An antibody Fv against an Asgard DUF5678 protein

The surface this antibody covered was mostly helical, with a short strand along one edge and charged side chains surrounding a strip of leucine, isoleucine and alanine. It belonged to a DUF5678 domain-containing protein from the Asgard group, and the sequence used may be just one domain of it.

Target: MSVLIKNVKKELYARFKAKAAMKGLKLSEAFEEAMIKWINEDSPQTEEDKERALNNATLRRIRAELIKEHENEWVVISSGKLIGIYTDRERAIKAIRENNLEGKCNIVTPVKPLRRKVSIRYRRKE

Starting heavy and light chains: VH: EVQLVESGGGLVQPGKSLKLSCEASGFPFGGYFMHWVRQAPGRGLESVAYILNNPDLKKYADAVKGRFTVSRDNAKNLLFLQMNILKSEDTAMYYCAREDPREDYWGQGTMVTVSS VL: DIQMTQSPSSLPASLGDRVTINCQASQDIEKGVNWYQQKPGKAPKLLIYYANFLADGVPSRFSGSGSGRDSSFTISSLESEDIGSYYCQQNLNLLLTFGPGTKLEIK

Here is the predicted structure of the unmutated complex.
């Protein structure tokens, strides 16, 4: 798609082009990136996106401390809060029901060190 | 209604000890991370200590390590800060704060003055 | 230790102005930044959490953005009740670290 935009400040556009070149972006790619950022700056995220972000943030904050005394135990996080630490997965899953967290965005995971540069996935074989 | 009420502040000489308390009500205290944060007069906010809902999981700012101890009694809804070997630079308003990712809550504070 | 800086330290502004306060962390904190307002003699009040989420009951004229080391806080149209001090705060680590504060004043 092609568009024509008039009355853009010359020096501002020159700076924009220079930055695109420094990042190795085509001008269209840089413009799309800027438009996406602007569109999303004030857009509300879904409640699920917020819950997931809060849960991941809490896990990241507490993981190092939990590893010291609770390595290989199971943690449950919901609404950005630590629900509990459990000796095994079955007790952690039971806590989901007992706290009425079914259908909510929850973290249920064993306490382990993060692996560098890999996707974090909930494991079935531990 | 959520409430956090700090107490135990006062004037104390350097080298002495003081114990702060924070009484919580209106929420399930034992399920929340709690913080002590201080503010020297005319200065910014400084974190002192935090304690998870598991009372054994706690951490201190470097400036107070070895001198201050945070503790909590989840059955009585109490948070404590034992401050030993007080120094003039410990002079500040001390707040207890409930951590909630979406809405934290802070008490009114209790003033601690360390002066000869 | 994650250190936080803020700029400017003092910000004179007029009612209706768009106001922006910047915060920088000593390391990548992703979106682990909160913003607090403190009025004289009062406890701090959470305005923004996780870089860009509004806390409950906070007016929509307040916003936040950023990721990595750089974040910003914006008041779209300054009102008289917005005068006070503003602090960014990292919460990537359990022990929180606050910026030195920005005092927002009427010009």
């Amino acid at each position: 798609m092609s568009v024509l935009i008039k009355n853009v400040k010359k020096e501002l556009y020159a700076r924009f082009k220079a930055k695109a070149a420094m990042k190795g972006l085509k001008l269209s790619e840089a413009f799309e990136e800027a438009m996406i950022k602007w569109i999303n700056e004030d857009s509300p995220q879904t409640e699920e996106d917020k819950e997931r972000a809060l849960n991941n943030a809490t896990l990241r904050r507490i993981r190092a401390e939990l590893i010291k005394e609770h390595e290989n135990e199971w943690v449950v996080i919901s609404s950005g809060k630590l629900i509990g630490i459990y000796t095994d997965r079955e007790r952690a899953i039971k806590a989901i029901r007992e706290n009425n967290l079914e259908g909510k965005c929850n973290i249920v995971t064993p306490v382990k060190p993060l692996r560098r540069k890999v996707s974090i996935r909930y494991r079935r074989k531990e | 209604e959520v409430q956090l009420v700090e107490s135990g502040g006062g004037l104390v000489q350097p080298g002495k000890s003081l114990k702060l308390s924070c009484e919580a009500s209106g929420f399930p205290f034992g399920g929340y991370f709690m913080h002590w944060v201080r503010q020297a007069p005319g200065r910014g906010l400084e974190s002192v200590a935090y304690i998870l809902n598991n009372p054994d999981l706690k951490k201190y700012a470097d400036a107070v390590k070895g001198r201050f101890t945070v503790s909590r009694d989840n059955a009585k809804n109490l948070l404590f800060l034992q401050m030993n070997i007080l120094k003039s630079e410990d002079t500040a308003m001390y707040y207890c704060a409930r951590e909630d990712p979406r809405e934290d809550y802070w008490g009114q504070g209790t003033m601690v003055t360390v002066s000869s | 230790d994650i250190q936080m800086t803020q700029s400017p330290s003092s910000l004179p502004a007029s009612l209706g102005d768009r106001v922006t306060i910047n915060c920088q962390a000593s390391q990548d904190i992703e979106k682990g930044v909160n913003w607090y307002q403190q009025k004289p003699g009062k406890a701090p009040k959470l305005l923004i959490y996780y870089a860009n989420f509004l806390a409950d009951g906070v007016p929509s004229r307040f916003s936040g953005s950023g990721s990595g080391r750089d974040s910003s806080f914006t008041i779209s149209s300054l009102e008289s009740e917005d005068i006070g001090s503003y602090y960014c705060q990292q919460n990537l680590n359990l022990l929180l670290t606050f910026g030195p504060g920005t005092k927002l004043e009427i010009k």

All structures here were computed, and every outcome reflects a prediction about the interface, not a measured affinity. Numbering runs sequentially along each chain, and residues not marked heavy or light are the target's. Each candidate was built on the incumbent, the best design so far, and compared with it.

The first candidate, heavy L52N/light Y50I, was a far poorer predicted binder. Heavy L52 had only grazed I62, while light Y50 had lain against A53 and A57, small residues that leave room for a flat ring. Isoleucine may have covered them less well, but the candidate could not be placed reliably on the target.

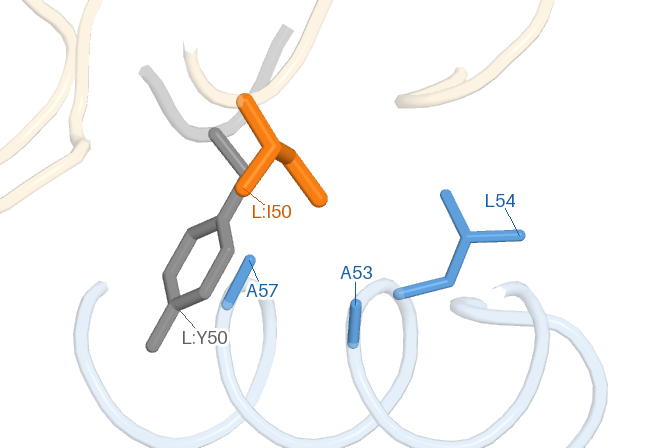
Light Y50I near A53, L54 and A57, with the old side chain gray, the new one orange and target residues blue. In every panel, a dashed line is a polar contact in that particular model; some don't hold up in repeat predictions, and the text doesn't count them.

With heavy P101A/light N91G, predicted affinity fell. Heavy P101 had rested on L54 and G80, and the backbone of light N91 had hydrogen-bonded to R61. Both substitutions could have loosened their loops, though the new pose was too uncertain to tell.

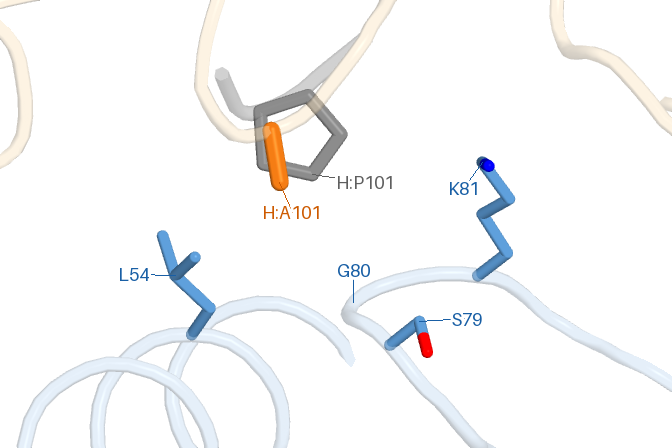
Heavy P101A beside L54, S79, G80 and K81.

Heavy R102Y/light F53L was expected to reduce affinity sharply. Heavy R102 had formed salt bridges with E47 and E51 and leaned on L54, and light F53 had touched Q45 and K50. No dependable pose emerged, but a neutral tyrosine could not have supplied those salt bridges.

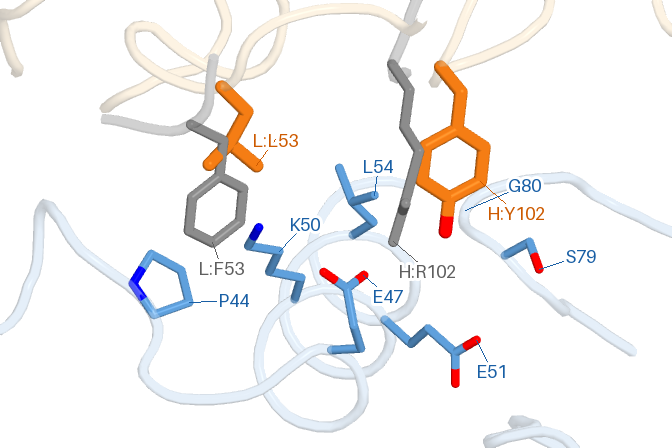
Heavy R102Y/light F53L with E47, K50, E51 and L54.

Heavy R102Y/light K31N was also expected to be a weaker binder, again with an unresolved pose. Light K31 had merely brushed Q45, so the missing arginine seemed the likelier cause.

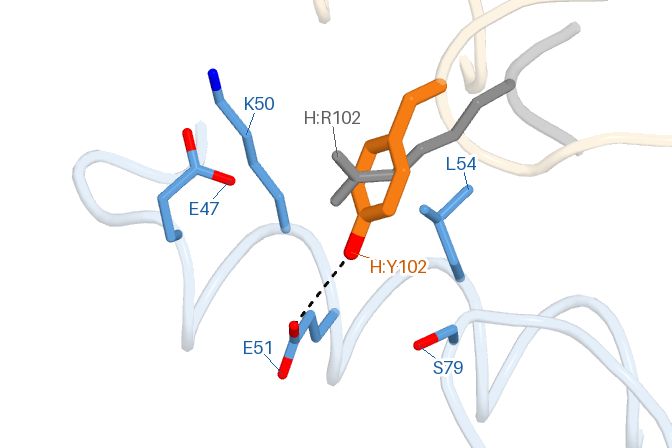
Heavy R102Y near E47, K50, E51 and L54.

For heavy G31E/heavy R102E, the predicted effect was strongly negative. Heavy G31 had made only slight contact with L82. The binding geometry was uncertain, but in the old arrangement heavy E102 would have faced E47 and E51, presumably turning attraction into repulsion.

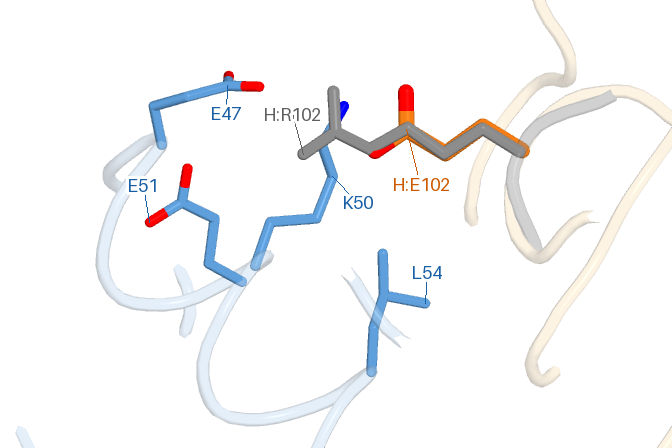
Heavy R102E beside E47, K50, E51 and L54.

Heavy L57I/light L94I was expected to enhance affinity. Heavy L57 had skimmed E65, L66 and H70, whereas the isoleucine settled against E65. Light I94 kept the leucine's contacts with R61, I62 and E65, and heavy Y50 gained packing on R61. Branching nearer the backbone may have tightened the fit while keeping size and hydrophobicity. Both substitutions were carried forward.

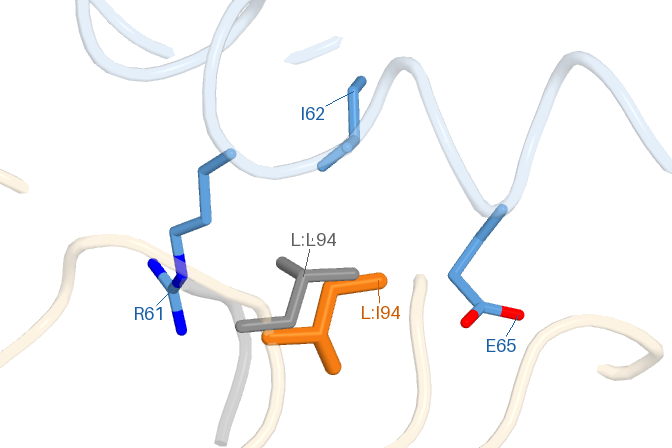
Light L94I against R61, I62 and E65.

Predicted affinity dropped steeply with heavy E99Y/light Y50I. The pair removed the salt bridge from heavy E99 to R61 and the ring covering A53 and A57. Either loss could have mattered, and there was no trustworthy pose to inspect.

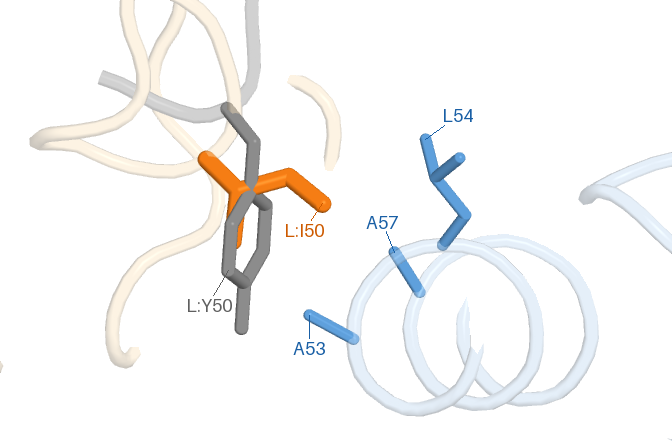
Light Y50I alongside A53, L54 and A57.

Heavy R102N/light L96W was a poorer predicted binder. The short, neutral asparagine kept none of the arginine's hold on E47, E51 and L54. Light L96 had grazed R61, and the tryptophan found no lasting partner. Heavy Y50 also let go of R61, and heavy L52 of I62. New contacts with K81 and K50 apparently did not compensate.

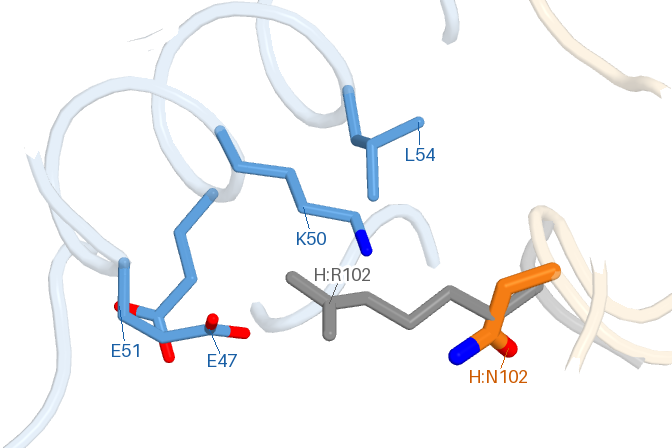
Heavy R102N near E47, K50, E51 and L54.

The predicted effect of light N91Q/light N93W was negative. In the incumbent, light N93 made a backbone hydrogen bond to R61, while light N91 hardly reached it. Now light Q91 made such a bond, light W93 barely met R61, and heavy Y50 lost its packing there. The bulkier residues may have disturbed the pocket around the arginine.

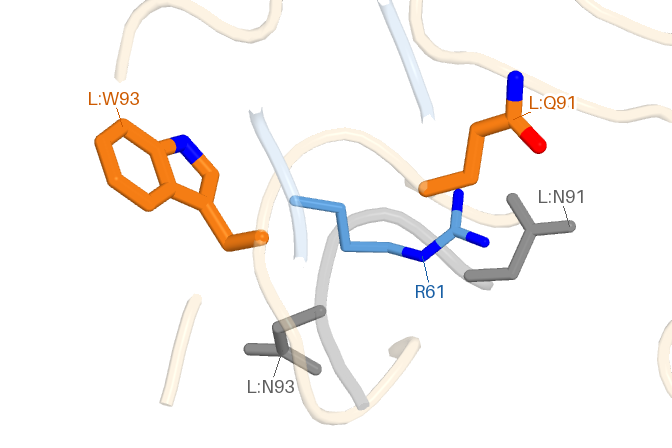
Light N91Q/light N93W around R61.

Heavy G31A/heavy P101I was expected to reduce affinity. The alanine stayed at the fringe of L82, as the glycine had, and the isoleucine sat on L54 and G80, as the proline had. The contacts did not explain the decline.

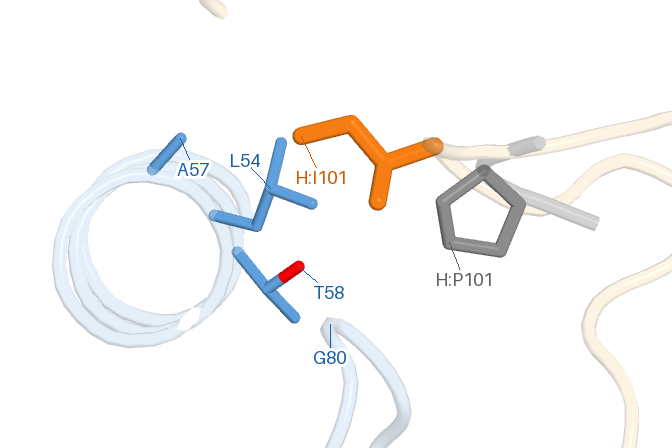
Heavy P101I with L54, A57, T58 and G80, the old binder laid onto the new pose.

Predicted affinity fell with heavy P101T/heavy R102H. Threonine kept the proline's packing and added a hydrogen bond to the backbone of S79. Histidine, shorter than arginine and usually uncharged, lost the salt bridges to E47 and E51 and scarcely reached L54, which probably outweighed that gain. Light N93 also lost its bond to R61, and light I94 its contact with I62.

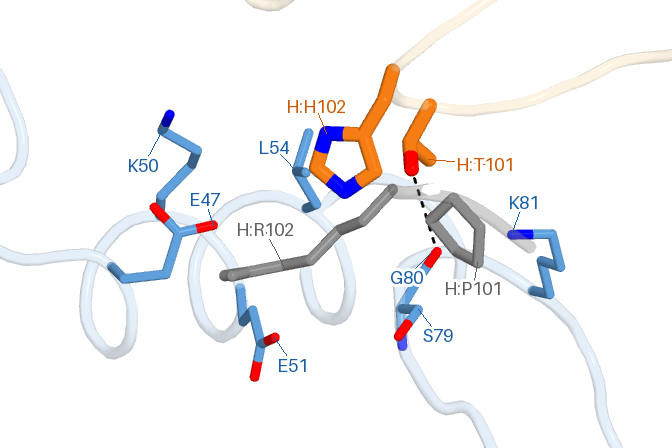
Heavy P101T/heavy R102H among E47, E51, L54, S79 and G80.

With light K31R/light F53L, predicted affinity rose. Light K31 had lacked a steady partner, but the arginine, with its broad hydrogen-bonding tip, lay against D42 and S43 and bonded to S43. Light L53 kept the phenylalanine's contact with K50 and gave up A53. Light Y50 traded A57 for P44, light N52 reached N40, and heavy D100 formed a salt bridge with K81. This candidate became the incumbent, suggesting that light F53L's earlier poor showing owed more to its partner, heavy R102Y.

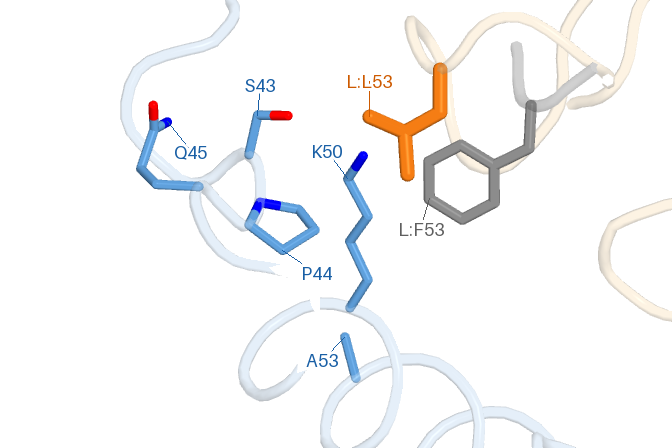
Light F53L near S43, P44, Q45, K50 and A53.

Light L92D/light I94Y was expected to be a weaker binder. The aspartate replaced the leucine's packing on R60 with a salt bridge. The tyrosine still touched R61 and I62, but lost the isoleucine's contact with E65 and its backbone bond to R61. Although light N91 gained a backbone bond to R61, heavy Y50 lost that residue and heavy K59 lost its salt bridge to E65. The large ring may have crowded this junction of the two chains.

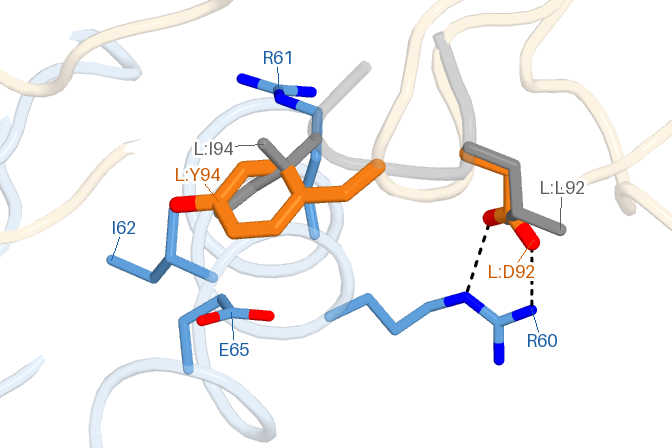
Light L92D/light I94Y with R60, R61, I62 and E65.

Light L92G/light L96P was a better predicted binder and was kept. Glycine gave up the leucine's packing on R60 and only brushed R61, while proline stayed as marginal to R61 as its predecessor. Light Y50 gained L54, but light I94 lost its packing on R61 and I62, and light G66 its backbone bond to N40. The contacts offered no clear explanation, though a change in loop shape was possible.

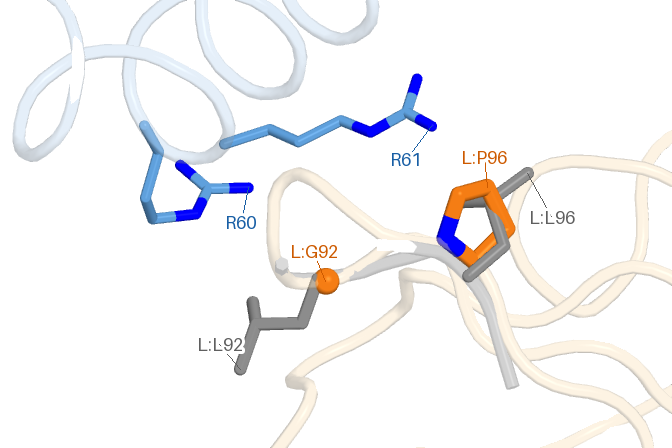
Light L92G/light L96P beside R60 and R61.

That candidate was the best overall, carrying heavy L57I and light K31R/F53L/L92G/L94I/L96P. It was expected to be a much stronger binder than the start, although its modelled interface was only moderately confident.

Final heavy and light chains: VH: EVQLVESGGGLVQPGKSLKLSCEASGFPFGGYFMHWVRQAPGRGLESVAYILNNPDIKKYADAVKGRFTVSRDNAKNLLFLQMNILKSEDTAMYYCAREDPREDYWGQGTMVTVSS VL: DIQMTQSPSSLPASLGDRVTINCQASQDIERGVNWYQQKPGKAPKLLIYYANLLADGVPSRFSGSGSGRDSSFTISSLESEDIGSYYCQQNGNILPTFGPGTKLEIK

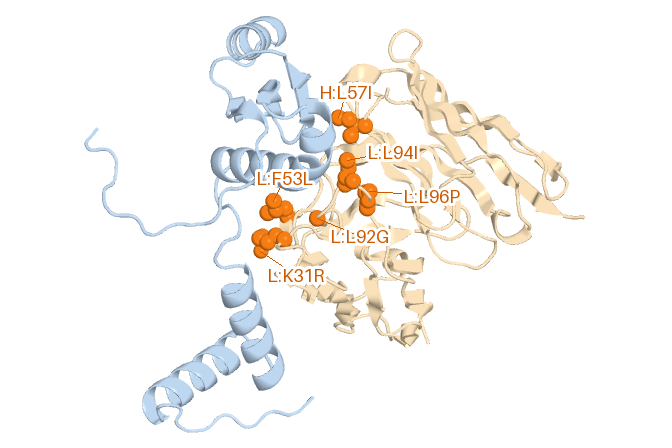
The whole final complex, with the target pale blue, the binder pale orange and side chains that differ from the start as orange spheres.

Because substitutions always came in pairs, the lessons about single positions were inferences. The predictions favored complementary charges: heavy R102 for E47 and E51, heavy E99 for R61, light E30 for R60 and heavy K59 for E65. Between these, they favored rings on the nonpolar strip, with heavy P101 and light Y49 and Y50 on L54, and heavy F33 on I62 and L82. Heavy Y50 and the backbone of light N93 held R61, while heavy N53 bonded to the backbone of L82. At the edges, the favored design had isoleucine at heavy 57 and light 94 and an arginine at light 31 reaching S43, and it did without a side chain at light 92.

The predictions argued against replacing heavy R102, heavy P101 or light Y50, and against adding large aromatics at light 93, 94 or 96. New polar contacts did not rescue candidates that gave up established salt bridges.